Student: The target is 5-formyltetrahydrofolate cyclo-ligase from Bacillota.

Its sequence is: MMKETVRKLALARRNALTQREIACKSKAIVQRIEPYLKGTIALYRSYGNEVCIDDVHLKSYGLPVVLHDTSMCFRMWHKGCKMKKGAYGIQEPIEGKVLLADELDVIVVPIVAFDEHLYRLGHGKGYYDRYLKQCRALKIGVAFDCQQVEKVPIEPHDVCLDMIITETCIRKKDHL

The starting minibinder is: MMSEEILKRVKEYVKKYAGPGNIEELFDLLDELVEEQDLSEEGKDELRREIYKMGIKAVDEELAKER

All structures and binding outcomes here are computed predictions, not measurements.

What does E35D/M54I do to the binder?

Tutor: The predicted effect is positive, and this mutant becomes the baseline. Position 35 in helix 2 gets a shorter acid, and position 54 in helix 3 a branched hydrophobic side chain. Neither has a lasting contact with the target before or after, so the contacts don't explain the gain.

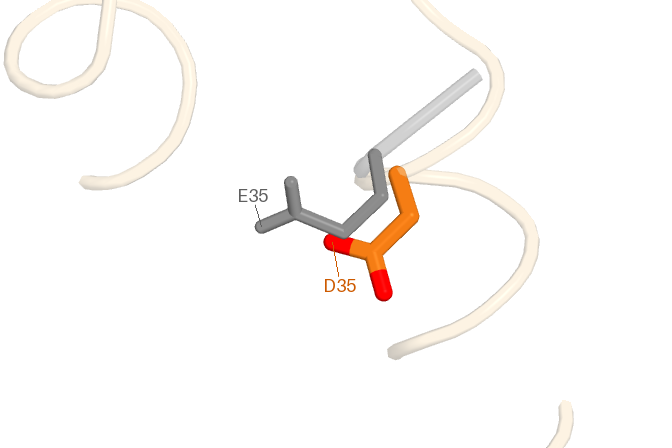
Close-up of E35D, with the old side chain gray and the new one orange; target residues, otherwise blue, are too distant to appear. Here and below, any dashes link polar atoms that lie close in one sampled model; some don't hold up in repeat predictions, and the text doesn't count them.

Student: What about R49L?

Tutor: It is predicted to be very harmful. The binder's Arg49, in helix 3, rests against target Ala16 and Thr18, and with leucine there the binder has no reliable placement. Leucine may lack the reach or the polar tip this site needs.

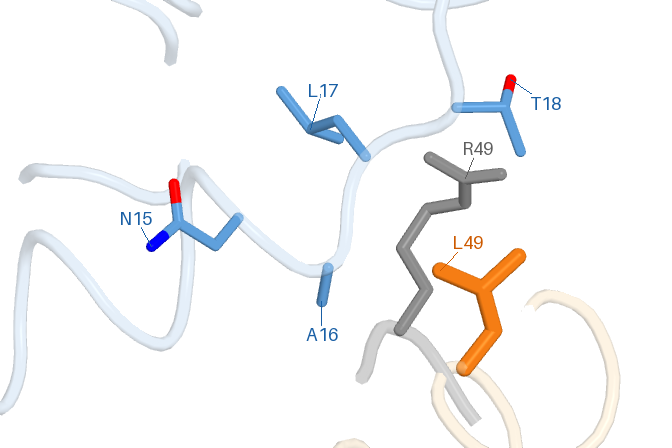
R49L beside target Asn15, Ala16, Leu17 and Thr18.

Student: How does I23W/R49I/Y52Q/L63I fare?

Tutor: The predicted effect is strongly negative. In the baseline, binder Ile23 in helix 2 meets target Thr5. On helix 3, Arg49 meets target Ala16 and Thr18, Tyr52 covers target Ala12 and Asn15, and Leu63 grazes target Leu9. The mutant yields no convincing complex. Losing the arginine might be enough, though the other mutations could contribute.

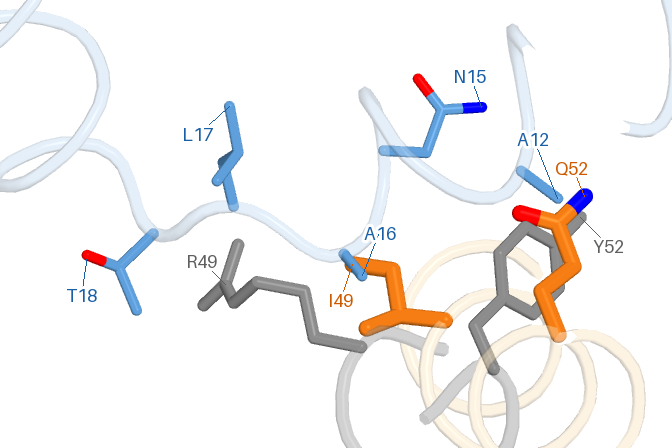
Y52Q and R49I with target Ala12, Asn15, Ala16, Leu17 and Thr18.

Student: And P20T/K53L?

Tutor: This pair is predicted to be very harmful. Binder Pro20, in a loop, only brushes target Thr5, as Lys53 in helix 3 does target Ala16, yet the mutant's position on the target becomes uncertain. Such light contacts explain little. Perhaps proline's rigidity shapes the loop, or lysine suits an exposed edge better than leucine.

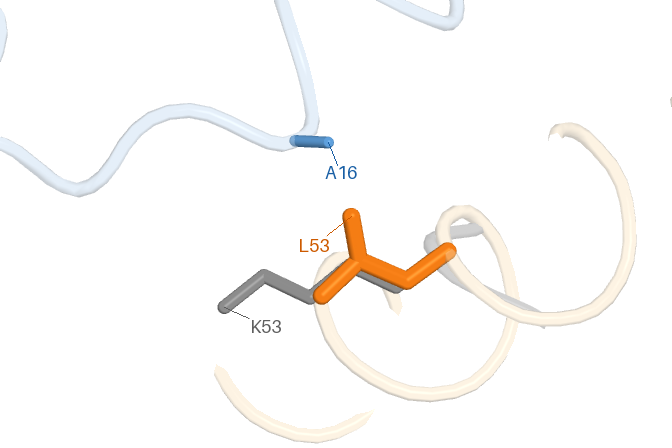
K53L next to target Ala16.

Student: What happens with E24Y/R49H/K53Y/R67K?

Tutor: Its predicted effect is strongly negative. Binder Glu24, in helix 2, lies against target Glu4, Thr5 and Lys8 and hydrogen-bonds to that threonine, including its backbone. The binder's terminal Arg67 forms a salt bridge with target Glu150. No dependable arrangement emerges for the mutant, so its new contacts are unknown. It also replaces binder Arg49, which makes the other mutations hard to judge.

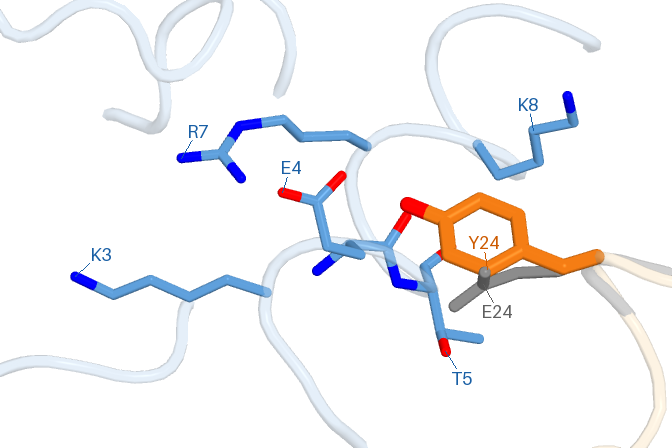
E24Y overlaid on the earlier design's pose, near target Glu4, Thr5 and Lys8.

Student: What does R67Y do?

Tutor: It is predicted to be harmful, so the baseline stands. The salt bridge to target Glu150 disappears, and the tyrosine finds no stable contact in its place. A neutral ring is presumably a poorer partner for that carboxylate than a flexible, positive side chain.

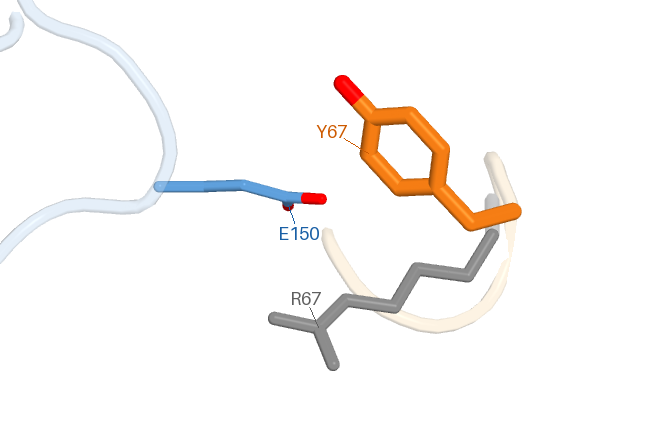
R67Y with target Glu150.

Student: How about E24L/I56Y?

Tutor: It is predicted to be harmless, but offers no gain and isn't kept. Binder Leu24 still sits against target Glu4, Thr5 and Lys8, without glutamate's hydrogen bonds. In helix 3, binder Ile56 touches target Ala12 and Arg13, whereas tyrosine touches Arg13 and Ala16. The salt bridge from binder Asp28 to target Lys8 is also lost. The mutations could each be neutral, or they could cancel out.

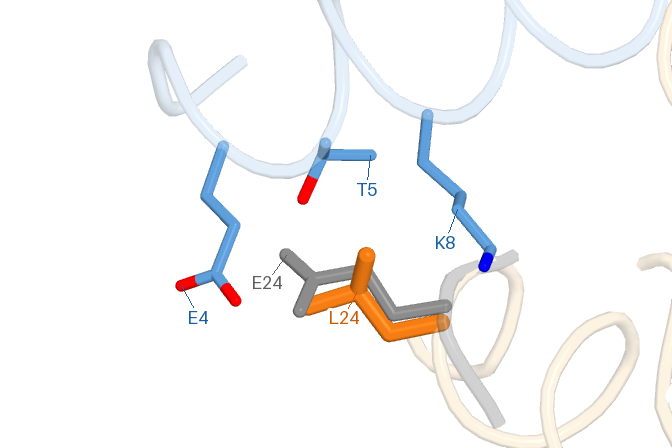
E24L among target Glu4, Thr5 and Lys8.

Student: What comes of V10A/V14N/I51L/D60E?

Tutor: A strongly negative predicted effect. Binder positions 10 and 14 in helix 1 and 51 in helix 3 have no persistent target contact either way, and position 60 in helix 3 keeps its salt bridge to target Arg13. The losses lie elsewhere: binder Glu24 loses a hydrogen bond to target Thr5, binder Phe27 leaves target Lys8, and binder Val59 leaves target Leu9. Replacing valines with smaller or polar residues may disturb the packing between the binder's helices, but no mutation is isolated here.

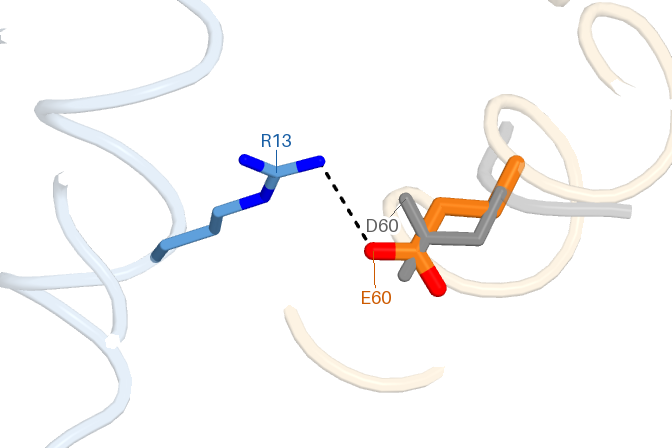
D60E beside target Arg13.

Student: And E24I alone?

Tutor: That is predicted to be helpful, and it joins the baseline. Isoleucine keeps the packing against target Glu4, Thr5 and Lys8 while giving up the hydrogen bonds to Thr5, so those appear dispensable. A branched hydrophobic side chain may fit the nonpolar parts of these residues well, and removing a negative charge near target Glu4 may also help.

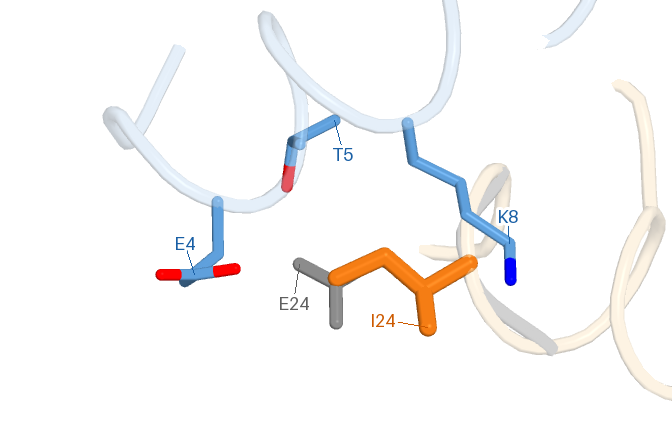
E24I with target Glu4, Thr5 and Lys8.

Student: What is the prediction for F27Q/R49E/Y52V/R67K?

Tutor: It is predicted to be very harmful. In the baseline, binder Phe27 in helix 2 covers target Lys8 and Ala12, while binder Tyr52 reaches the same alanine from helix 3. The mutant removes both rings, reverses the charge at position 49, and cannot be placed with confidence. Any of those changes seems a likelier cause than R67K, which preserves the charge facing target Glu150.

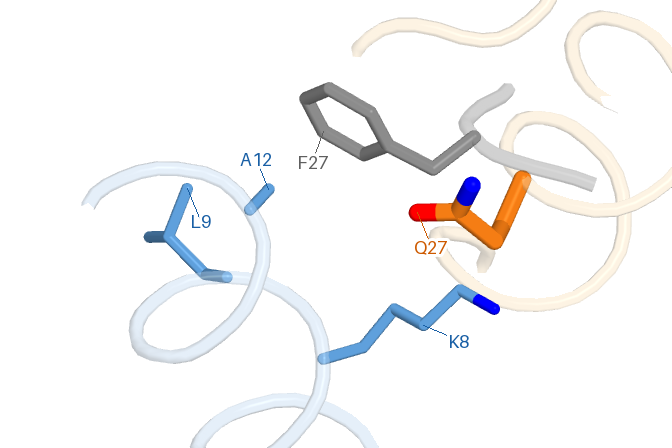
F27Q overlaid on the earlier design's pose, with target Lys8, Leu9 and Ala12.

Student: What does D60E do by itself?

Tutor: The predicted effect is neutral, and the baseline keeps aspartate. Either acid pairs with target Arg13, and a new contact between binder Leu63 and target Met1 brings no clear benefit. Charge seems to matter more than length here. This also suggests that V10A/V14N/I51L/D60E suffers from its other mutations, or from the combination.

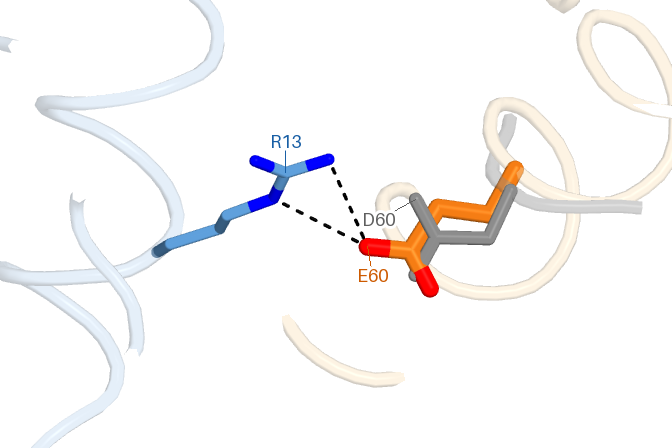
D60E and target Arg13.

Student: How does F27Y/Y52Q turn out?

Tutor: Its predicted effect is strongly negative. Both of the binder's original rings flank target Ala12, and the mutant has no trustworthy bound structure. Alanine's small methyl group lets broad side chains come close, so an added hydroxyl at 27 may crowd the site, or glutamine at 52 may cover it poorly. The pair doesn't tell us which.

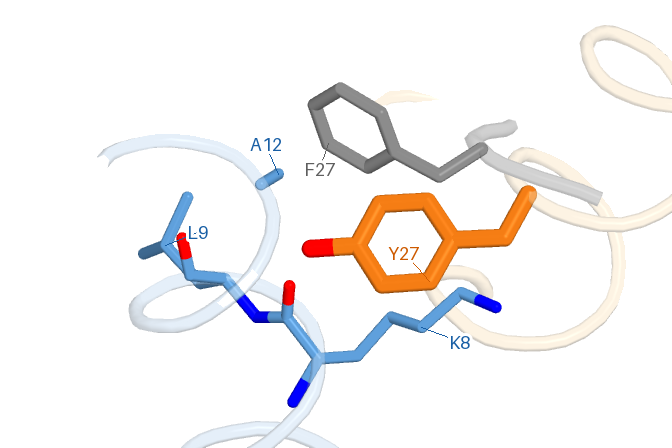
F27Y superimposed on the earlier design's pose, beside target Lys8, Leu9 and Ala12.

Student: What about K53Q/I56W/D60E/L63Y?

Tutor: This set is predicted to be very harmful. It alters the side of helix 3 that faces the target from Leu9 to Ala16, and how the chains meet becomes unclear. Since D60E alone is tolerated, suspicion falls on the bulky rings at binder positions 56 and 63, or on the loss of binder Lys53. Tyrosine is accommodated at 56 in E24L/I56Y, so an aromatic ring there isn't necessarily a problem.

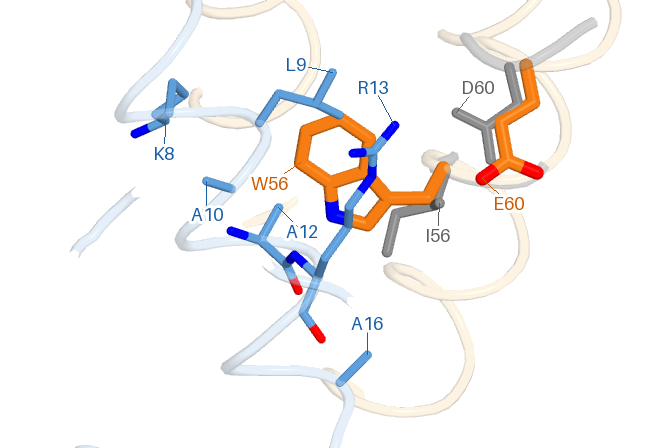
I56W and D60E overlaid on the earlier design's pose, with target residues including Leu9, Ala12, Arg13 and Ala16.

Student: And I23F/L63V?

Tutor: The predicted effect is strongly negative. Binder Ile23 sits against target Thr5 and binder Leu63 skims target Leu9, but the mutant finds no well-defined position. Both mutants with a ring at 23 fare badly, which suggests limited room. Both also put a beta-branched residue at 63, which tends to suit a helix less than leucine, so the cause remains open.

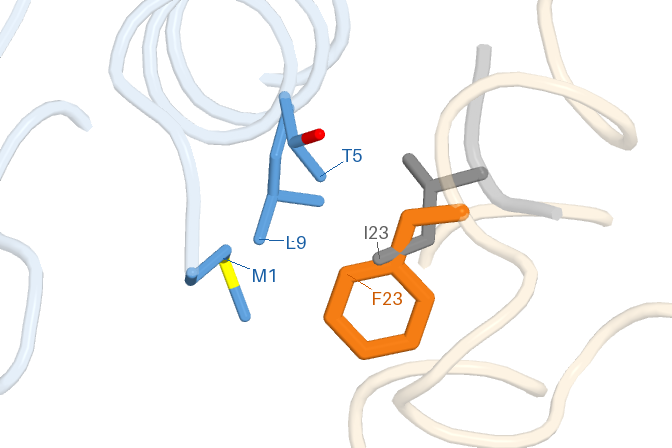
I23F near target Met1, Thr5 and Leu9.

Student: What happens with I6V/V14A/G21A/E25K?

Tutor: It is predicted to be helpful, and the whole set enters the baseline. Binder positions 6 and 14 are in helix 1, 21 is in a loop and 25 is in helix 2. None holds a contact with the target before or after, so contacts give no explanation. Alanine might stiffen the loop or favor helix 1, and lysine changes the surface charge, but no single mutation can take the credit.

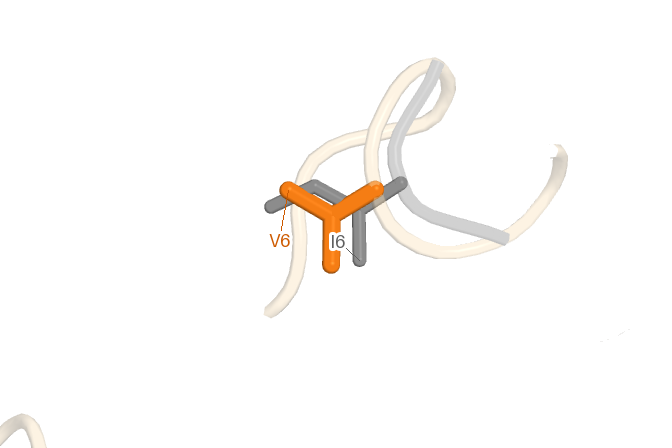
I6V, with no target residue near enough to be drawn.

Student: How does D60E/R67K compare with that baseline?

Tutor: It is predicted to be harmless, with no real gain, and is left out. Binder position 60 stays paired with target Arg13. Binder Arg67 now only grazes target Glu150, while lysine forms a salt bridge with it. An exposed ion pair at a mobile chain end may simply add little.

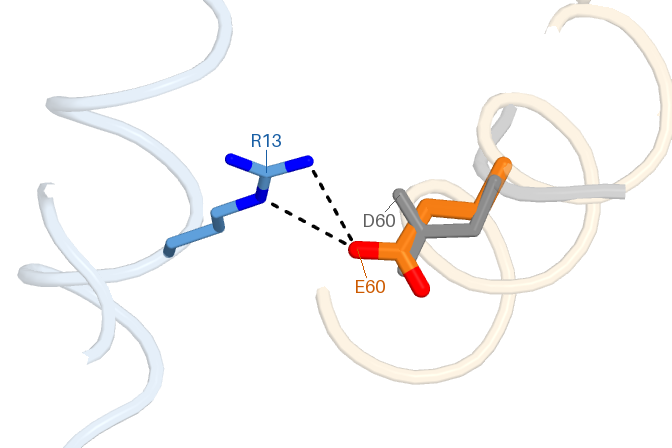
D60E shown with target Arg13.

Student: And L39A/R67K?

Tutor: The predicted effect is neutral, so the baseline is unchanged. Binder position 39, in a loop, has no regular target contact as leucine or alanine. Binder Lys67 again turns a glancing contact with target Glu150 into a salt bridge, a reminder that an added contact need not improve a design.

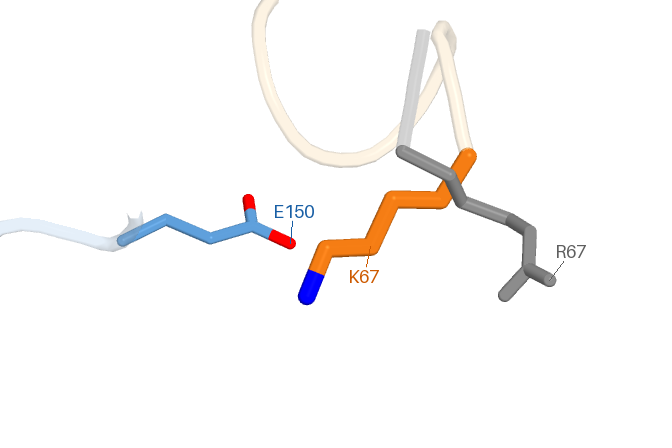
R67K beside target Glu150.

Student: Which design is best overall?

Tutor: The one combining E35D/M54I, E24I and I6V/V14A/G21A/E25K. It is predicted to be far better than the start, and its interface is modelled with confidence.

Its sequence is: MMSEEVLKRVKEYAKKYAGPANIIKLFDLLDELVDEQDLSEEGKDELRREIYKIGIKAVDEELAKER

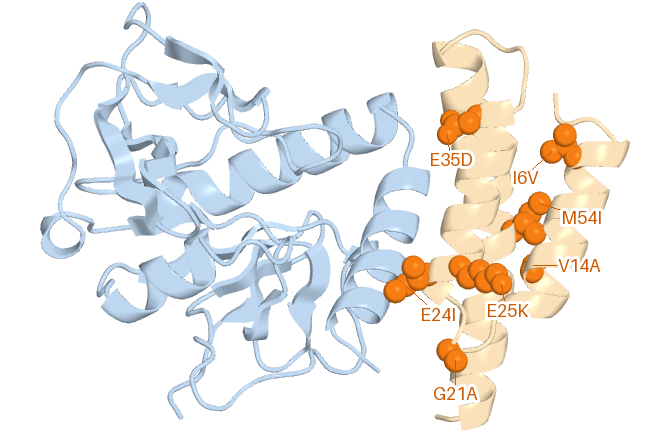
The whole final complex, with the target pale blue, the binder pale orange and side chains that differ from the start as orange spheres.

Student: So what does this target want from a binder?

Tutor: The predictions favor a largely hydrophobic face laid along the target's N-terminal helix. On binder helix 2, that means aliphatic Ile23 against target Thr5 and Leu9, Ile24 in preference to glutamate against target Glu4, Thr5 and Lys8, and aromatic Phe27 over target Lys8 and Ala12. On binder helix 3, the ring of Tyr52 covers target Ala12 and Asn15, Ile56 lies along target Arg13, and Val59 meets target Leu9.

Charged side chains border that face. Binder Asp28 pairs with target Lys8, and either acid at binder position 60 pairs with target Arg13. Arginine is favored at binder position 49, where it rests on target Ala16 and Thr18 and, in the final design, hydrogen-bonds to the backbone of target Leu17. At binder position 67, near target Glu150, arginine or lysine appears preferable to tyrosine.

The predictions argue against replacing binder Arg49, most clearly with leucine. With less certainty, because those mutations come in groups, they also discourage rings at binder position 23, changes to its Phe27 and Tyr52, and replacing its Pro20, Lys53 or Leu63. Positions away from the target deserve care too, since most of the retained mutations lie there.